# A nanobody against the single-stranded DNA-binding protein of Pricia

The surface this nanobody covers on the single-stranded DNA-binding protein of Pricia is a patch of β-strands and the helix beside it. Leucines and a methionine give the patch an oily middle, while glutamates and an arginine line one edge. Every structure and outcome here is computed, so each verdict reflects a prediction and none comes from an experiment.

Target sequence: MNAIKNRVQLIGNLGQDPEIVTLESGSKLARFSLATSDYYKNVKGEKVEDTQWHNIVAWGKTAEIVESYLTKGKQVAVEGKLIHRSYENTEGEKKYTTEIRCNELLMLGK

Starting nanobody: EVQLVESGGGLVQAGGSLRLSCVASGIISGLRSMAWYRQPPGNERDWVATILRDLLVYADSVKGRFTVSRDNAKNTLYLQMNSLEPEDTATYYCWDSRNVIWGQGTLVTVSS

Here is the predicted structure of the unmutated complex.
Amino acid sequence: MNAIKNRVQLIGNLGQDPEIVTLESGSKLARFSLATSDYYKNVKGEKVEDTQWHNIVAWGKTAEIVESYLTKGKQVAVEGKLIHRSYENTEGEKKYTTEIRCNELLMLGK
Amino acid sequence: EVQLVESGGGLVQAGGSLRLSCVASGIISGLRSMAWYRQPPGNERDWVATILRDLLVYADSVKGRFTVSRDNAKNTLYLQMNSLEPEDTATYYCWDSRNVIWGQGTLVTVSS
Repeated sequence: MNAIKNRVQLIGNLGQDPEIVTLESGSKLARFSLATSDYYKNVKGEKVEDTQWHNIVAWGKTAEIVESYLTKGKQVAVEGKLIHRSYENTEGEKKYTTEIRCNELLMLGK
Repeated sequence: EVQLVESGGGLVQAGGSLRLSCVASGIISGLRSMAWYRQPPGNERDWVATILRDLLVYADSVKGRFTVSRDNAKNTLYLQMNSLEPEDTATYYCWDSRNVIWGQGTLVTVSS
């Protein structure tokens, strides 16, 4: 069954090598940024690139794939869900972030 | 204990067609995150096509010629290869990302 209430599918390239954290339980957490690019023509007919950056978070077996196979520049397909979070930084400021909790990931290309 | 077994490879003339199968045995909750790769003789393994839930993505070199599909009732992933060229000669592998497992491969040879 498709869980369409909160589903994101992206294809993009990693901006930097992933951050890997191993928890005390032995479970893995991986974080990486993913760039997606769209192209359109402006009123002059010139091709313009629109790049969006996405924060991807993966746990467990998906995190192990990230650790083993993903490096800066790698193209991947991601399926997951949006998580909107707020937190307070060390200066007491409320910050907002949007992450994608990755459910499925597949490498594209080399 | 998931196992992937590719089949359908063989010798085919340029311009011909071939359909590869990848049968997944064991416990897989649907064929959701799988891909086809190929390894030309003496070269590195190259990505060919991906199925990720409803997303189908193809390498530029095979777009319009190859089609990936699945039959979940048979636990089988397919790769339909049309308009084959000698450059498509390779051992073809399926990959399942959920179980982190490769198949053993099936050889496709395209003669001119």

Residues are numbered sequentially along each chain, without an antibody numbering scheme. Each mutant alters the nanobody and is compared with the working design, the best one so far.

At the start, the binder's CDR1 and CDR2 loops meet target Glu79 and Glu104 and the nonpolar surface around Ile11 and Leu106. CDR3 spans the gap between target Glu104 and the helix carrying Lys61, Ile65 and Tyr69, and the binder's framework Trp47 rests on target Leu108 and Gly109.

## CDR2 and CDR1 over the strands

The first mutant combines L52D, L55Q and N99D, and predicted affinity falls sharply. Binder Leu52 had nestled among target Ala77, Val78, Glu79, Glu104 and Leu106, Leu55 lay against target Ile11, and Asn99 only grazed target Lys61. The mutant has no reliable pose. Putting aspartate beside the glutamates is a plausible culprit, though the changes cannot be separated.

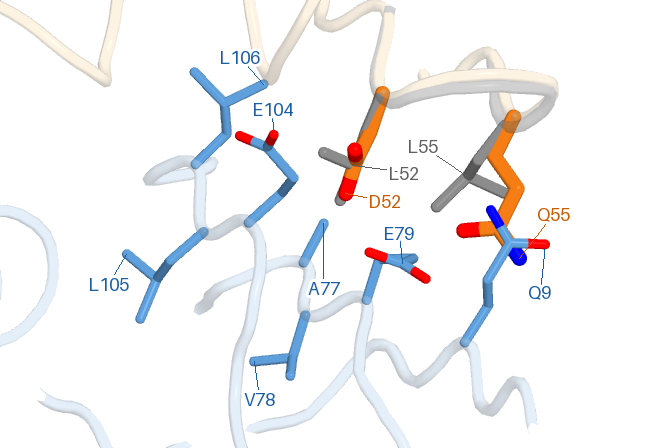
L52D and L55Q laid onto the earlier pose near target Ala77, Glu79 and Glu104, with old side chains gray, new ones orange and target residues blue. Each close-up shows one of several predicted models, with close polar atoms joined by dashes; only those that persist from model to model count as bonds in the text.

With T50D and R53M, the modelled interaction gets weaker. Binder Thr50 sat against target Leu106 and Leu108, and Arg53 formed a salt bridge with target Glu79. No dependable placement emerges, but the pair would remove that bridge and press a charge against leucines, which cannot replace the water it sheds.

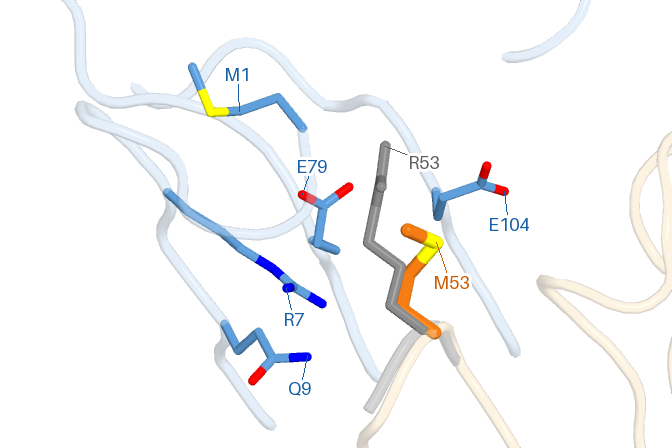
R53M near target Arg7, Gln9 and Glu79.

S33Q, M34V and N99Y together lower predicted affinity. Binder Ser33 had hydrogen-bonded to target Glu104 and touched Leu106, whereas Met34 and Asn99 were marginal contacts. Glutamine may be too long for the serine's spot, although the uncertain pose leaves that a guess.

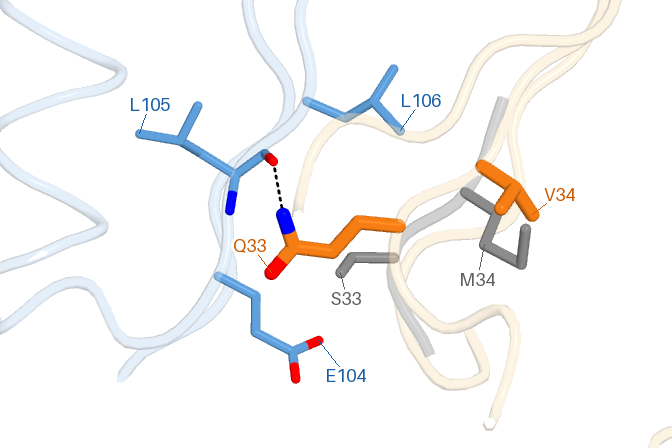
S33Q and M34V beside target Glu104, Leu105 and Leu106.

## Around target Leu106 and Met107

On its own, W95M weakens the modelled interaction. The tryptophan, in the binder's CDR3, lay against target Tyr69 and Met107, and the methionine version cannot be placed with confidence. A slim, flexible chain probably fills this space less well than a broad ring.

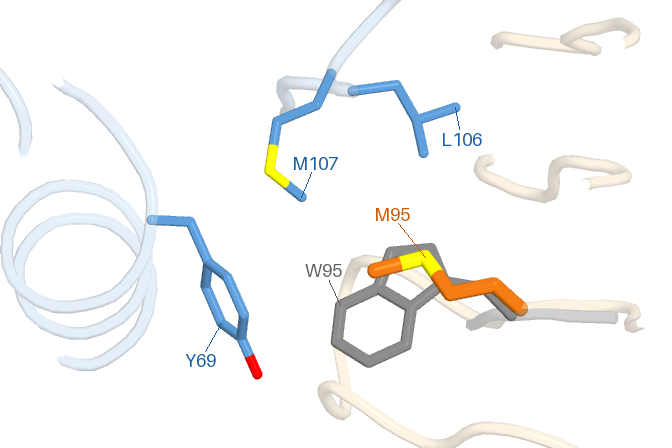
W95M with target Tyr69, Leu106 and Met107.

Another single change, A35D, brings a steep drop in predicted affinity. Binder Ala35 only brushed target Leu106, and the mutant finds no convincing pose. Even a minor contact may have little room for a larger, charged group when its neighbor is oily.

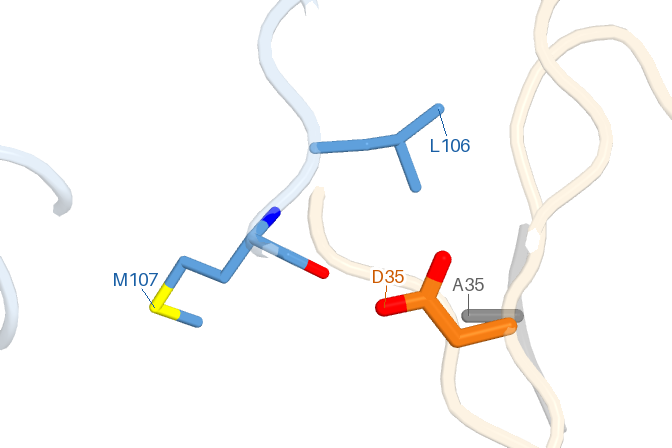
A35D next to target Leu106 and Met107.

I51T leaves predicted affinity essentially unchanged. Isoleucine and threonine both just skim target Leu106, so this CDR2 side chain seems to contribute little directly. The working design keeps Ile51.

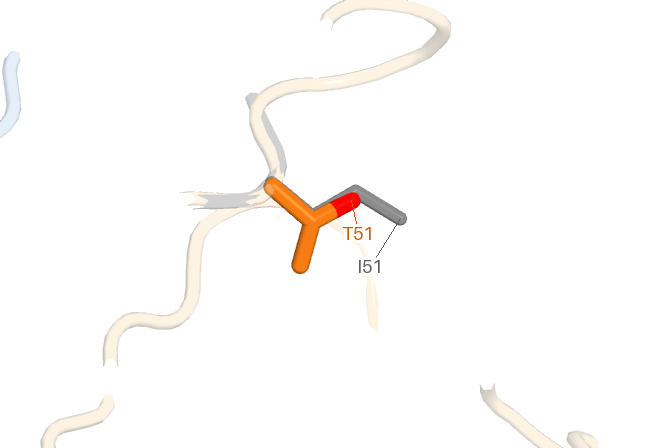
I51T, with no target residue close enough to be drawn.

## Along the target's Glu104 strand

When R32K is paired with S33D, the modelled interaction gets much weaker. Binder Arg32 was only loosely near target Glu104, but Ser33 hydrogen-bonded to it. There is no trustworthy structure to inspect. Since lysine preserves the charge at 32, repulsion between the new aspartate and the glutamate is the likelier explanation.

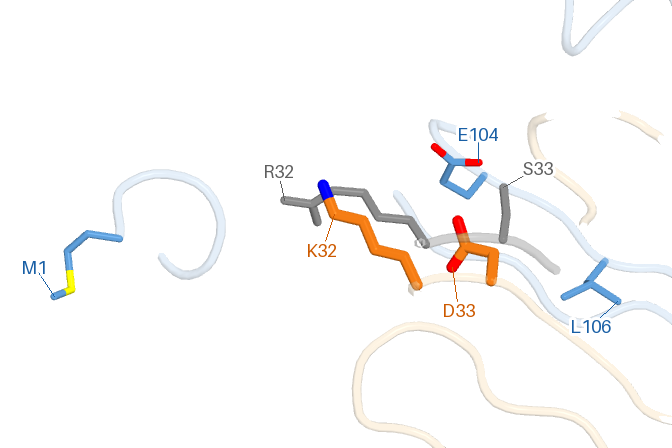
S33D and R32K near target Glu104 and Leu106.

Predicted affinity falls with S33T and D54L. Threonine retains the hydroxyl that binder Ser33 offered target Glu104 but adds a branch, and leucine cannot form Asp54's salt bridge with target Arg7. With the pose unresolved, either could be responsible.

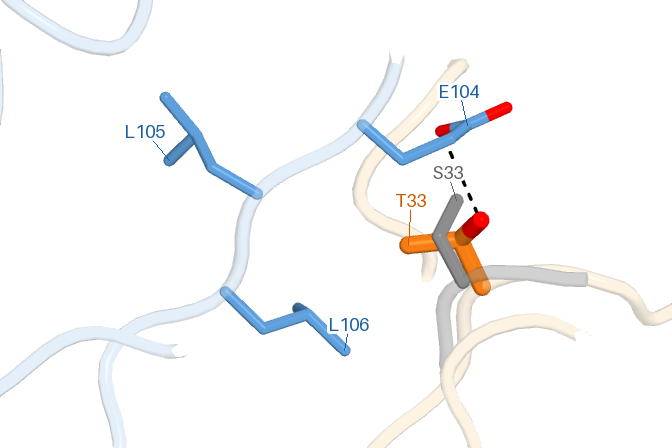
S33T beside target Glu104, Leu105 and Leu106.

The combination of D54E, V57L and S97D weakens the modelled interaction. Glu54 keeps the charge that paired with target Arg7, and Leu57 enlarges a side chain that touched target Ile11. The more drastic change is in CDR3, where Ser97 hydrogen-bonded to the backbone of target Leu105 and leaned on Leu106. Aspartate may be poorly tolerated there, though no firm pose confirms it.

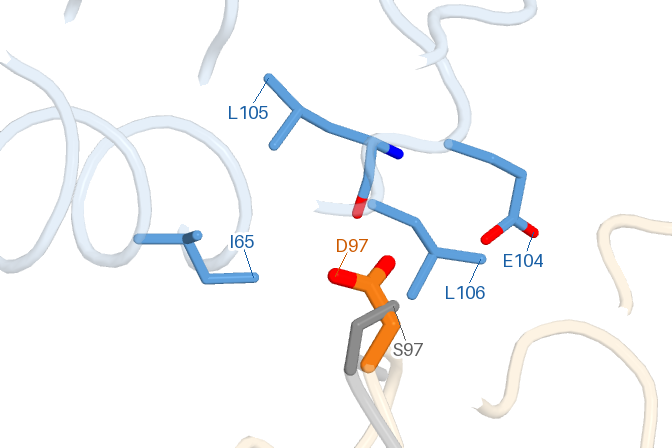
S97D near target Ile65, Glu104, Leu105 and Leu106.

S97A alone raises predicted affinity. Alanine gives up the hydrogen bond to target Leu105 but stays against Leu106, and the binder's framework Tyr37 now meets target Met107. Binder Ser33 loses its packing against target Glu104, as does Leu52 against Ala77 and Glu79. The site apparently prefers a small nonpolar group, perhaps because the hydroxyl's bond did not repay the cost of leaving water. Ala97 joins the working design.

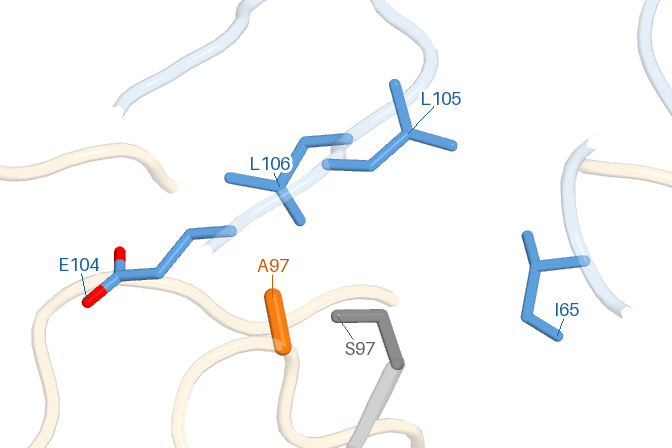
S97A among target Ile65, Glu104, Leu105 and Leu106.

## The charged edge at target Arg7 and Glu79

With L31Q and R53N, the modelled interaction gets stronger. Binder Arg53 had paired with target Glu79 while also sitting close to the like charge of target Arg7. Neutral Asn53 gives up both and lightly touches Arg7 and Gln9, while Gln31 grazes target Glu104, where leucine had no steady contact.

Elsewhere, binder Trp95 gains a hydrogen bond to the backbone of target Leu105, and Arg32 loses a salt bridge to Glu104. Relief of repulsion may explain the net gain, but neither change is tested alone. Both are carried forward.

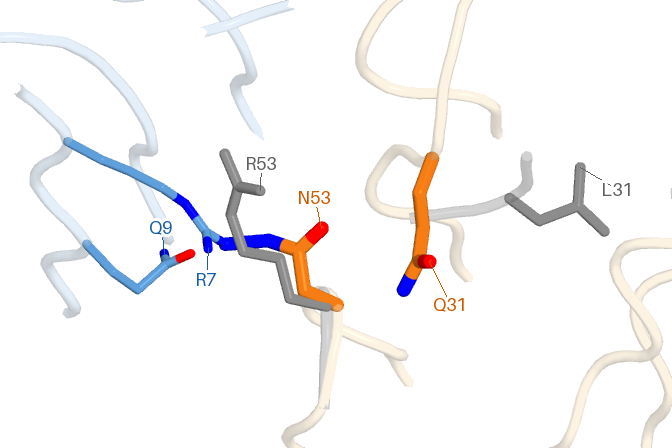
R53N and L31Q near target Arg7 and Gln9, with the old binder laid onto the new pose.

T50M, N53E and W95M make the modelled interaction far weaker. The pose shifts, and binder Met50 settles against target Ala77, Leu106 and Leu108. However, Glu53 lands beside target Glu79 and Glu104, and Met95 keeps Leu106 but loses the tryptophan's contact with Ile65 and its bond to Leu105. Binder Tyr37 also leaves target Met107. Repulsion and the missing ring probably outweigh the added packing.

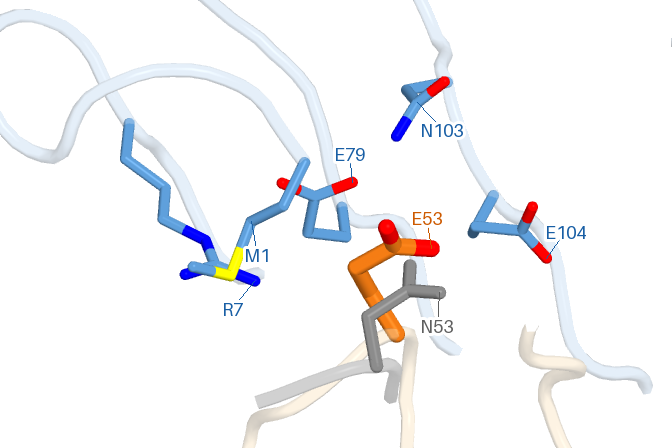
N53E near target Arg7, Glu79 and Glu104, with the old binder laid onto the new pose.

Predicted affinity rises with S33N, D54E and V57L. Binder Asn33 keeps the serine's bonds to target Glu104, and its amide reaches Glu79 as well. Leu57 meets target Leu108, where valine had no steady partner, while position 54 makes no lasting contact before or after. Binder Thr50 also gains packing on target Leu108, and Trp102 on Tyr69.

The working design takes all three changes. D54E and V57L appeared earlier alongside S97D, which casts further suspicion on that aspartate, although the background differed.

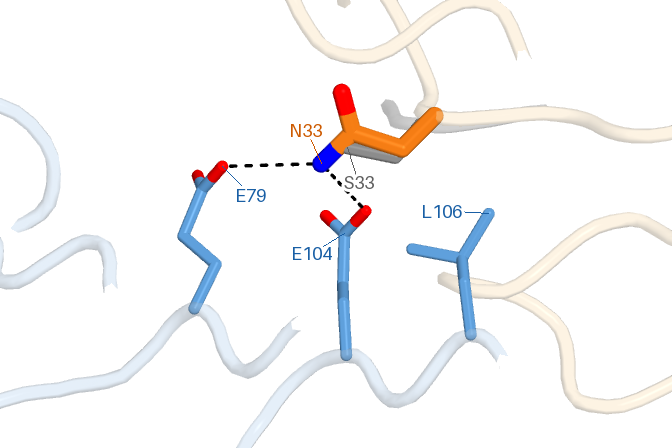
S33N with target Glu79, Glu104 and Leu106.

Combining N33T with L52M lowers predicted affinity. Binder Thr33 still bonds to target Glu104 but no longer to Glu79, and Met52 keeps target Gln9 and Ala77 while losing Ile11. Binder Thr50 and Leu57 both come away from target Leu108. A new salt bridge from binder Arg98 to Glu79 apparently does not compensate.

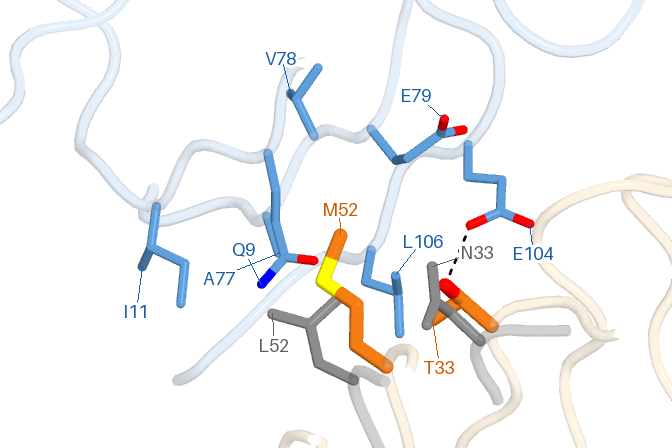
L52M and N33T near target Gln9, Ile11, Ala77, Glu79 and Glu104.

## Between the strands and the target helix

R32Y, R98T and V100L send predicted affinity sharply down. Binder Thr98 replaces the arginine's salt bridge to target Glu104 with a hydrogen bond, and Tyr32 loses even a faint contact with that glutamate. Binder Asn33 also drops its backbone bond to Glu104. Leu100 adds target Thr62 and a backbone bond to Lys61, so the damage more likely comes from removing positive charge near the acidic edge.

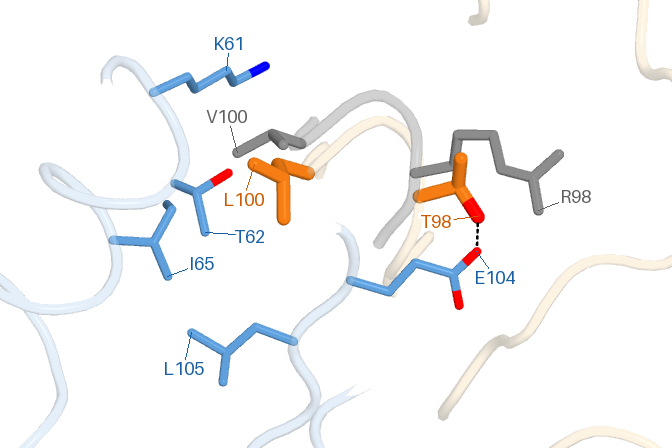
V100L and R98T near target Lys61, Thr62, Ile65 and Glu104.

The modelled interaction becomes much weaker with N33R and A35K. Binder Asn33 had linked target Glu79 and Glu104, and Ala35 sat just within reach of target Leu106. The mutant cannot be reliably positioned. Although positive charge might seem to suit the glutamates, these long side chains probably crowd the interface, and lysine would put a charge beside the leucine.

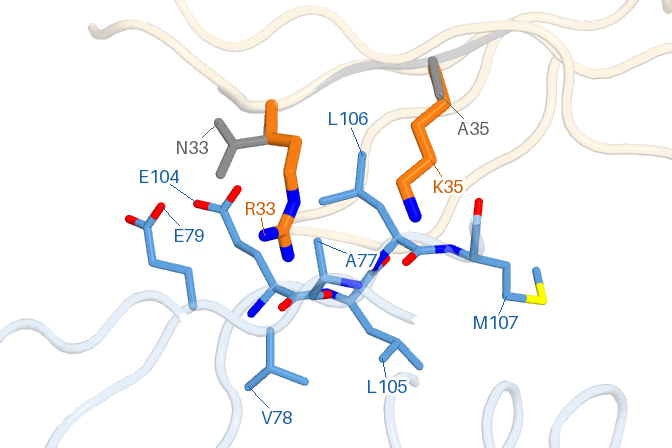
N33R and A35K laid onto the earlier pose near target Glu79, Glu104 and Leu106.

With L57R and V100I, predicted affinity falls. Binder Arg57 only skims target Ile11, Gln75 and Leu108, where leucine had rested firmly on Leu108. Ile100 adds target Thr62 to the valine's contacts, but binder Asn99 loses its backbone bond to Lys61 and Trp102 leaves Tyr69. The cost could come from either end of the interface.

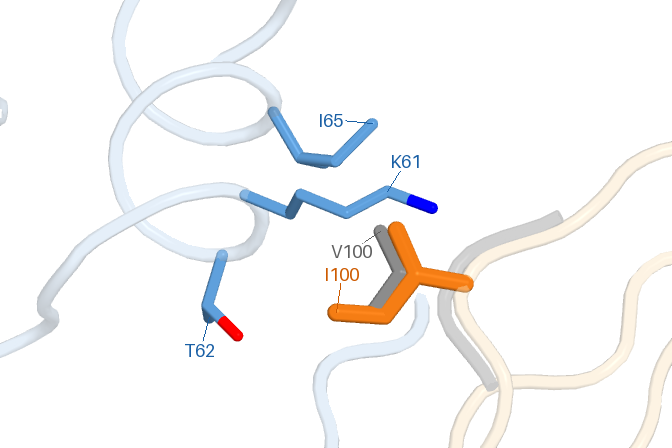
V100I against target Lys61, Thr62 and Ile65.

## What this target wants from a binder

The best design overall carries L31Q, S33N, R53N, D54E, V57L and S97A. Its predicted affinity is far higher than that of the starting nanobody, though the modelled interface is only moderately confident.

Final nanobody: EVQLVESGGGLVQAGGSLRLSCVASGIISGQRNMAWYRQPPGNERDWVATILNELLLYADSVKGRFTVSRDNAKNTLYLQMNSLEPEDTATYYCWDARNVIWGQGTLVTVSS

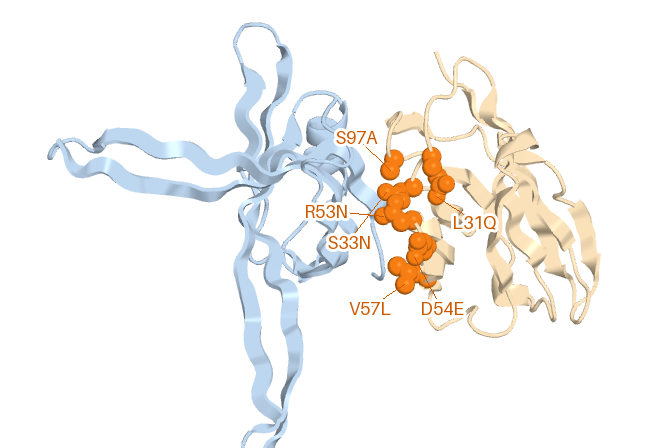
The final complex, with the target pale blue, the binder pale orange and side chains that differ from the start as orange spheres.

Over the target's oily middle and helix, the predictions favor well-fitted, mostly nonpolar side chains. The evidence from single changes is clearest: binder position 95 prefers tryptophan, which lies on target Ile65 and Leu106, and positions 35 and 97 do well with alanine. Binder Leu52 covers target Gln9, Ile11 and Ala77, while Trp47, Thr50 and Leu57 gather around Leu108. Binder Tyr37 and Trp102 meet target Met107, and Val100 suffices against the helix.

At the charged edge, the predictions favor compact, neutral hydrogen bonders. In the final model, binder Asn33 links target Glu79 and Glu104, and Asn53 bonds to Arg7, Gln9 and Glu79. Positive charge appears useful at binder position 98, where arginine pairs with target Glu104, and possibly at 32. These preferences are less certain because they come from combined changes.

The predictions argue against acids facing the target's glutamates, as at binder positions 33, 52 and 53, and against charges beside its leucines, as at 35, 50, 57 and 97. They also discourage long side chains at 33 and giving up the ring at 95.